# Recognizing a Helical Surface on a Bacillus Integrase

A lysine stands out on this site of the site-specific integrase from Bacillus haynesii, offering both a charged tip and a long hydrocarbon stem. The starting design, a 68-residue minibinder with an acidic leading loop and two helices, meets it with a glutamate, a leucine and a tryptophan.

Target: MLKTKKFLGRRATDQEIKILLSLLDLTDFVQLRDATALLLMYKTGMRVGMLANLKEEHIDFNGELLRLTGEIVKNREPLLLPFDETLAQLLSVLVNKNDEIRRTYKKDNKFVFLTKYGNQIATGPSNNNIQKRLNRYAREYGLRI

Starting binder: DDDDDDEDDDEDEAKEKKPALKGYRAFLREQRKLVQEALEEGDENLEDKLWKLVELGAKYAAEYWKNQ

Every structure here is computed, and every effect on binding is a model's judgment of that structure rather than a measurement. Each mutant is built on, and compared with, the baseline, meaning the best design so far.

## The leading loop and the second helix

The first mutant combines D1S and D4G, replacing loop aspartates that have no lasting contact with the target. Applied to the starting design, the pair is predicted to favor binding. Neither new residue engages the target, although binder E47 now lies against target Q15. The contacts offer no clear explanation, and both substitutions enter the baseline.

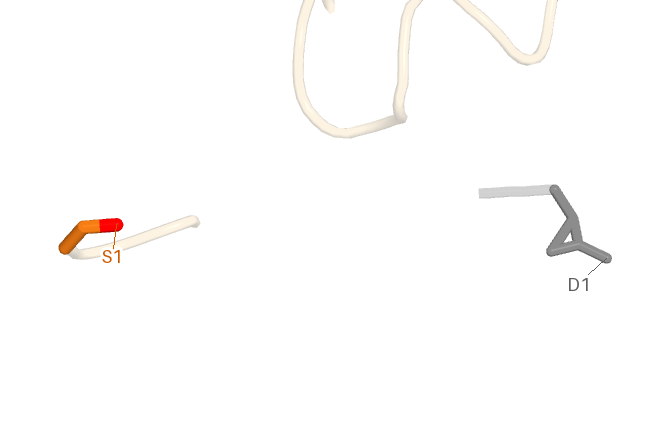
D1S, with the old binder overlaid on the new pose, the old side chain gray and the new one orange; target residues, otherwise blue, are too distant to appear. In every panel, a dashed line is a polar contact in that particular model; a bond that most other predictions lack is treated as absent in the text.

E7R changes an unengaged loop residue, while A62V enlarges an alanine that grazes target V93. After these substitutions, the binder is expected to bind more loosely. V62 presses on target Q89 and V93, the pose shifts, and binder L50 leaves target Q15. The valine may displace the helix, but the charge reversal could also contribute.

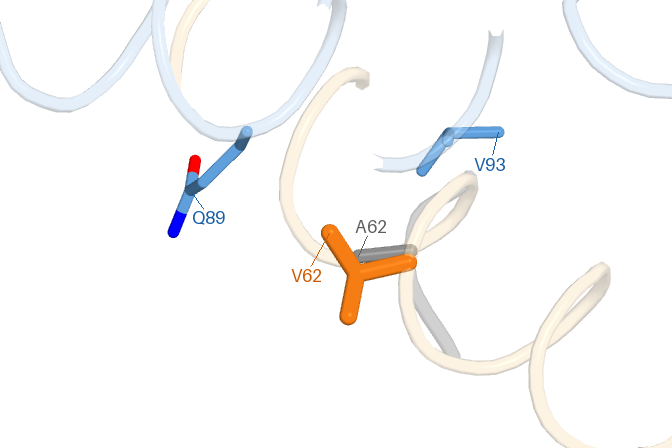
A62V beside target Q89 and V93.

Next, D2F replaces a free loop aspartate, and Y64F removes the hydroxyl from a ring resting on target T27. Predicted affinity is about that of the baseline, which stands. F2 brushes target N127 and F64 still rests on T27, suggesting that the hydroxyl is dispensable.

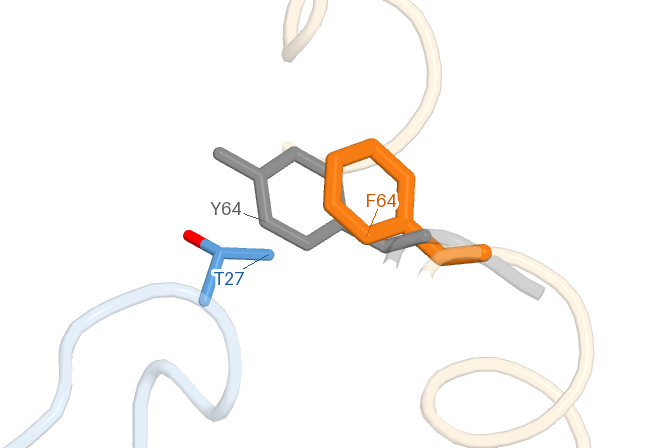
Y64F beside target T27.

E7D and E55D shorten two glutamates, the first without a steady partner and the second just reaching target T86. In the model, the pair disfavors binding. D55 hydrogen-bonds to T86, but the pose shifts, separating binder W51 from T86 and binder V54 from target K18. The new bond may not repay the lost packing.

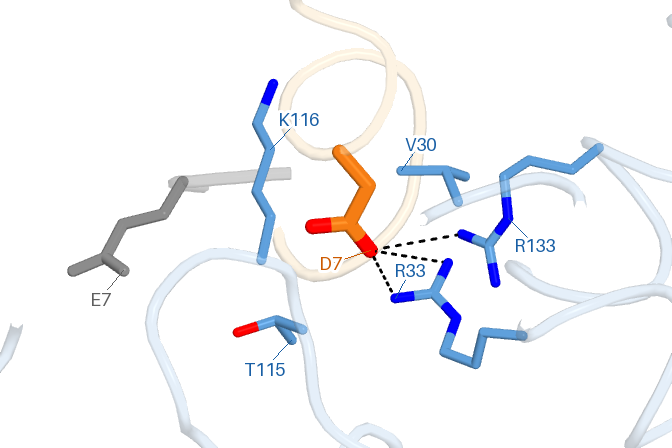
E7D, with the old binder overlaid on the new pose, near target V30, R33, T115, K116 and R133.

D2F returns at its unengaged loop position, now with G57N, at a second-helix glycine that only skims target L26. The resulting binder is predicted to bind tighter, and both substitutions join the baseline. N57 hydrogen-bonds to the backbone of target L21, S22 and L24 and nestles against S22 and L26. A target helix ends here, and an amide suits the backbone groups that helix ends leave exposed. N57 is not tested alone, but it is the likelier cause, since F2 has no steady partner and also appears in a neutral mutant.

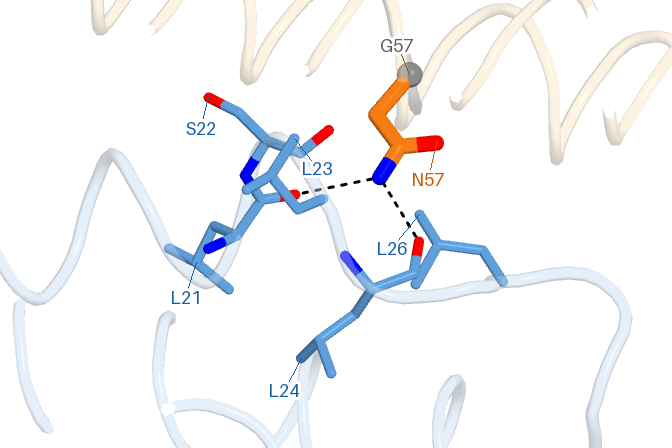
G57N among target L21, S22, L23, L24 and L26.

D5S, at another free loop position, accompanies a repeat of Y64F over target T27. Computed affinity seems unchanged, and neither is kept. S5 grazes target N129, while the ring again holds its contact without the hydroxyl.

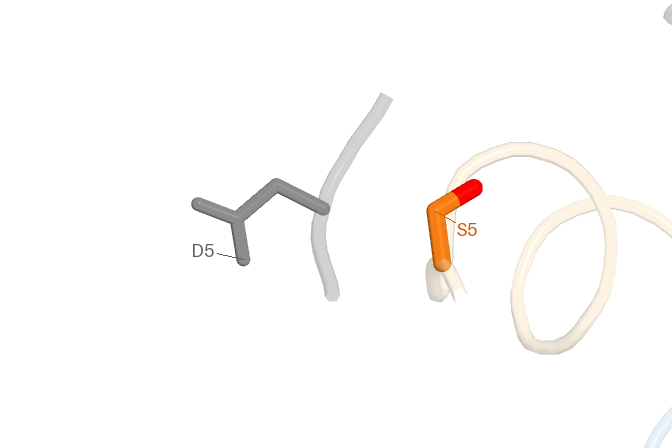
D5S, with the old binder overlaid on the new pose and no target residue near enough to draw.

## Along the target helix from Q15 to L23

V35I and L46I alter binder side chains that lie on target I19 and Q15, respectively. The pair is predicted to be roughly binding-neutral and is not retained. Both contacts survive, and I35 also reaches target L23, while binder L39 loses I19. These positions apparently tolerate modest aliphatic exchanges.

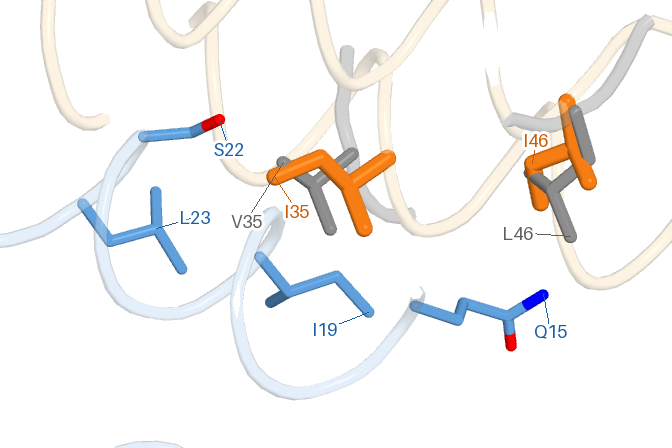
V35I and L46I with target Q15, I19, S22 and L23.

V35R puts a charge in place of the valine on target I19, and Y60L replaces a tyrosine with no steady partner. Afterward, the binder is expected to bind far more loosely. R35 hydrogen-bonds to target S22 but abandons I19. Binder L28, Q31 and L50 also lose their contacts with target L23, S22 and Q15, respectively. A long, charged side chain plausibly disrupts this largely nonpolar seam, though Y60L may share the responsibility.

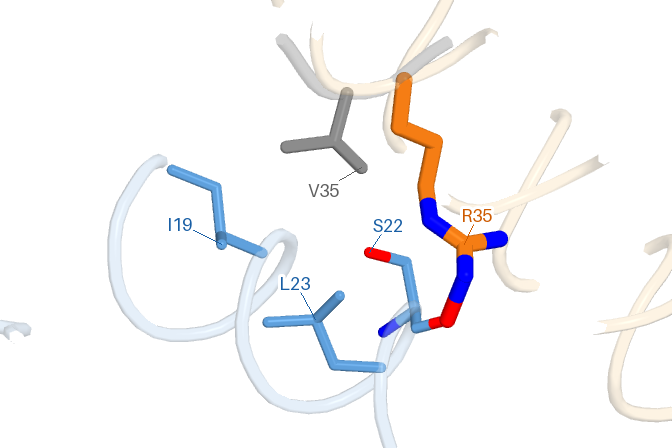
V35R beside target I19, S22 and L23.

E16P changes an unengaged loop residue, while E47N neutralizes the glutamate that forms a salt bridge with the prominent target lysine, K18, close to the like charge of target D14. Modelled affinity stays about the same, so the baseline holds. The pose shifts and N47 hydrogen-bonds to K18. Relief from repulsion may offset the loss of the salt bridge.

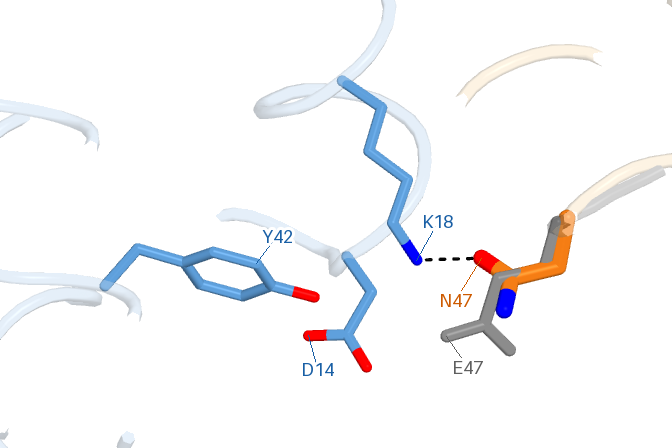
E47N with target D14, K18 and Y42.

## The acidic loop and the first helix

D6V and D10L make two loop aspartates hydrophobic, neither having a regular target partner. The change is computed to be essentially binding-neutral and is set aside. V6 just reaches target N127, L10 stays free, and binder V35 replaces L28 against target L23. The added hydrocarbon seems to find little to cover.

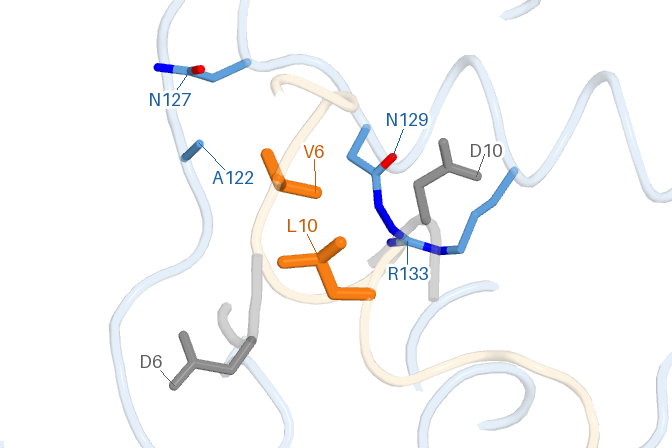
D6V and D10L, with the old binder overlaid on the new pose, near target A122, N127, N129 and R133.

In the first helix, R32Y replaces an arginine lying on target L23 and Y141, and L39D replaces a leucine on target I19. This mutant is predicted to bind much more loosely. Y32 keeps the arginine's contacts and adds a hydrogen bond to the Y141 backbone. D39 leaves I19 to hydrogen-bond with target Q15, and the backbone of binder V54 loses its bond to target S22. The substitutions are not tested separately, but as with V35R, trading nonpolar cover on I19 for a charge is a plausible cost.

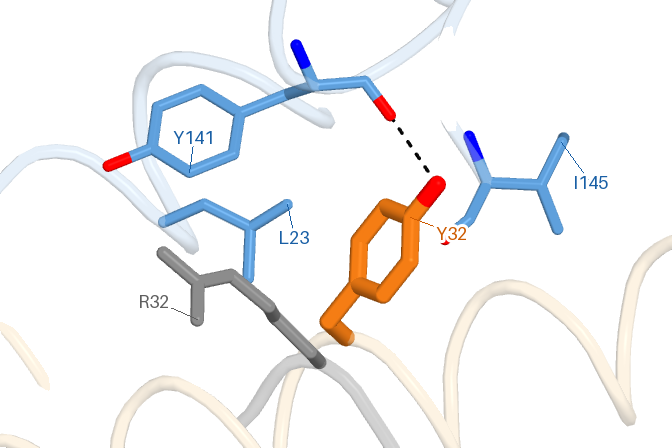
R32Y with target L23, Y141 and I145.

D9Q neutralizes a loop aspartate paired with target R133, and E13Q neutralizes an unpaired glutamate. Predicted affinity roughly matches that of the baseline, which remains in place. The R133 salt bridge disappears, while binder E7 pairs with target R33 and contacts K116. The loop may simply exchange one basic partner for another.

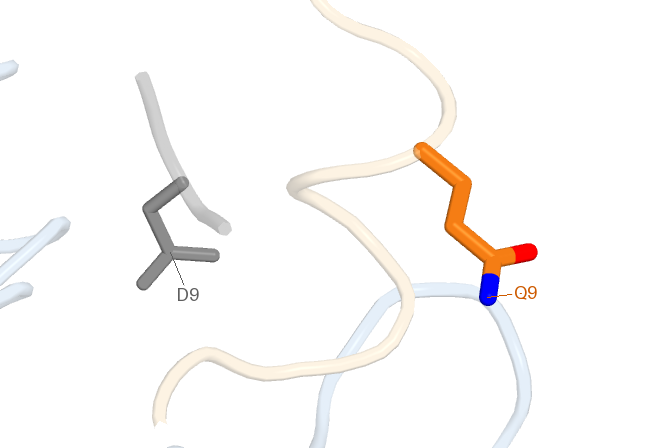
D9Q, with the old binder overlaid on the new pose and no target residue within drawing range.

## The second helix and its surroundings

N57L replaces the amide bonded to the backbone of target L21, S22 and L24, while A58K replaces the alanine against target L90. Together they are predicted to disfavor binding strongly. The model cannot place this binder reliably, so no new contacts can be read. Leucine's side chain cannot form those hydrogen bonds, and lysine may be too large and polar for the alanine's place; either could account for the result.

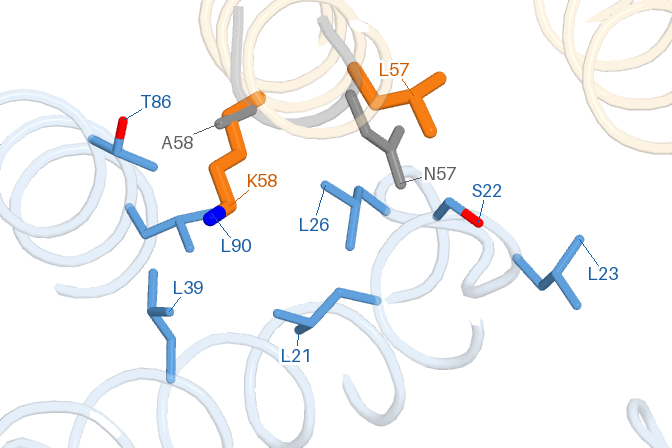
N57L and A58K with target L21, S22, L23, L26, L39, T86 and L90.

D6F and E13L place hydrophobic groups at two loop positions lacking steady contacts. The binder is expected to bind much as before, and neither is kept. The pose shifts, but neither new side chain settles on the target, which may explain the indifference.

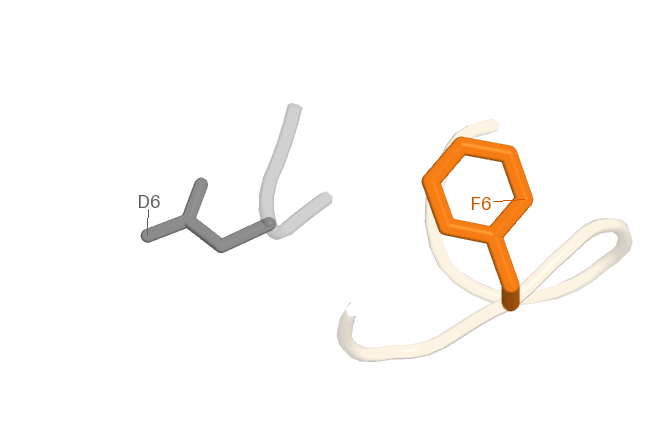
D6F, with the old binder overlaid on the new pose and no target residue close enough to show.

E41N alters a first-helix residue with no regular partner, and E47D shortens the glutamate paired with target K18 near D14. Computed affinity is lower than the baseline's. D47 keeps the salt bridge, but the pose shifts: binder L50 leaves target Q15, W51 leaves target T86, and V54 loses its backbone bond to target S22. Holding a salt bridge on a shorter arm may pull the helix out of position. Length alone is an unlikely explanation, since the similarly short asparagine is tolerated, and E41N may also matter.

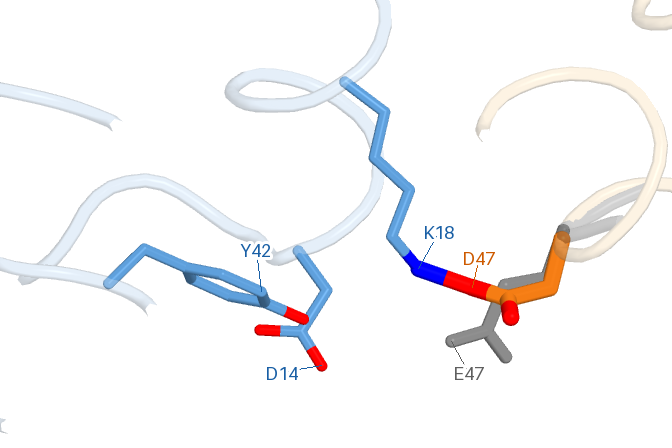
E47D with target D14, K18 and Y42.

D6E lengthens a free loop residue, while L46F puts a ring in place of the leucine on target Q15. Applied to the baseline, the pair is modelled to disfavor binding. E6 remains free, F46 still meets Q15, and binder V35 takes over target L23 from L28. These contacts explain little, although a ring may fit less easily than leucine or isoleucine.

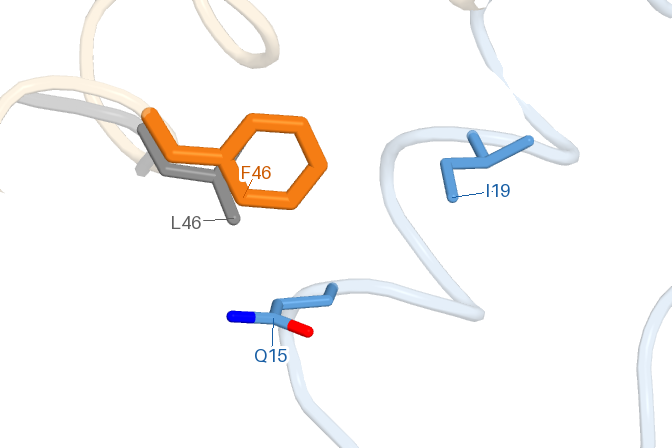
L46F beside target Q15 and I19.

E13D shortens an unengaged loop glutamate, and L50I reshapes the leucine spanning target Q15, K18 and I19. After these substitutions, the binder is predicted to bind more loosely. I50 keeps K18 and I19 but misses Q15. Binder W51 loses target T86 and V54 loses its bond to target S22, although binder D10 gains a salt bridge with target R33. Branching closer to the backbone may spoil the fit, though the effect of E13D is not separated.

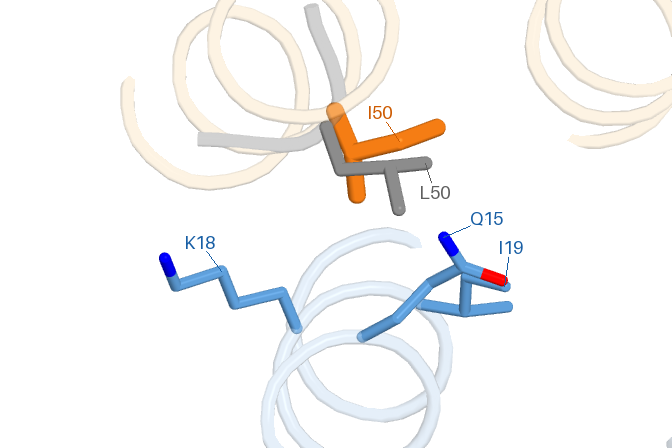
L50I with target Q15, K18 and I19.

## The whole interface

The best design carries D1S, D2F, D4G and G57N. It is predicted to bind far better than the starting design, and its interface is modelled with confidence.

Final binder: SFDGDDEDDDEDEAKEKKPALKGYRAFLREQRKLVQEALEEGDENLEDKLWKLVELNAKYAAEYWKNQ

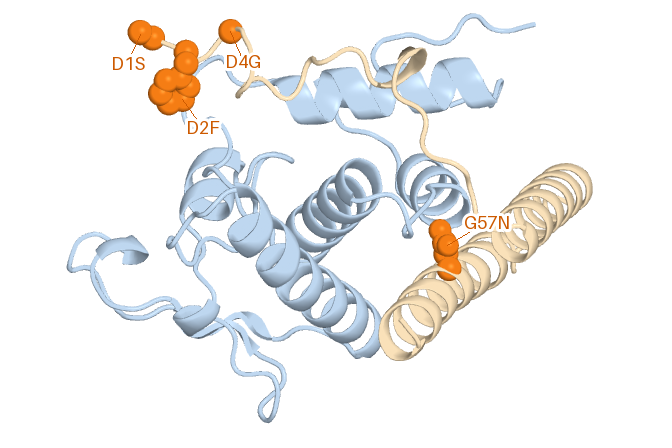
The final complex, with the target pale blue, the binder pale orange and the side chains that differ from the start as orange spheres.

The predictions favor a binder that lays nonpolar side chains along the target helix from Q15 to L23: valine or isoleucine at binder position 35, leucine or isoleucine at 46, and leucine at 39 and 50. They also favor asparagine at 57, where its amide meets the backbone at the end of that helix, and glutamate or asparagine at 47, facing target K18. Binder W51 and V54 pack around K18 too, and W65 lies against target T27, V93 and K97, though none of these three is varied. Either tyrosine or phenylalanine serves at 64.

Because the substitutions come in pairs, the cautions are inferences. The predictions lean most strongly against charges at binder positions 35 and 39 and against leucine at 57 with lysine at 58. They also discourage extra bulk at 46 and 62, isoleucine at 50, and aspartate at 47 or 55. The leading loop accepts many changes, although both mutants that alter E7 fare worse. Overall, the predictions favor new hydrogen bonds only where the existing packing is preserved.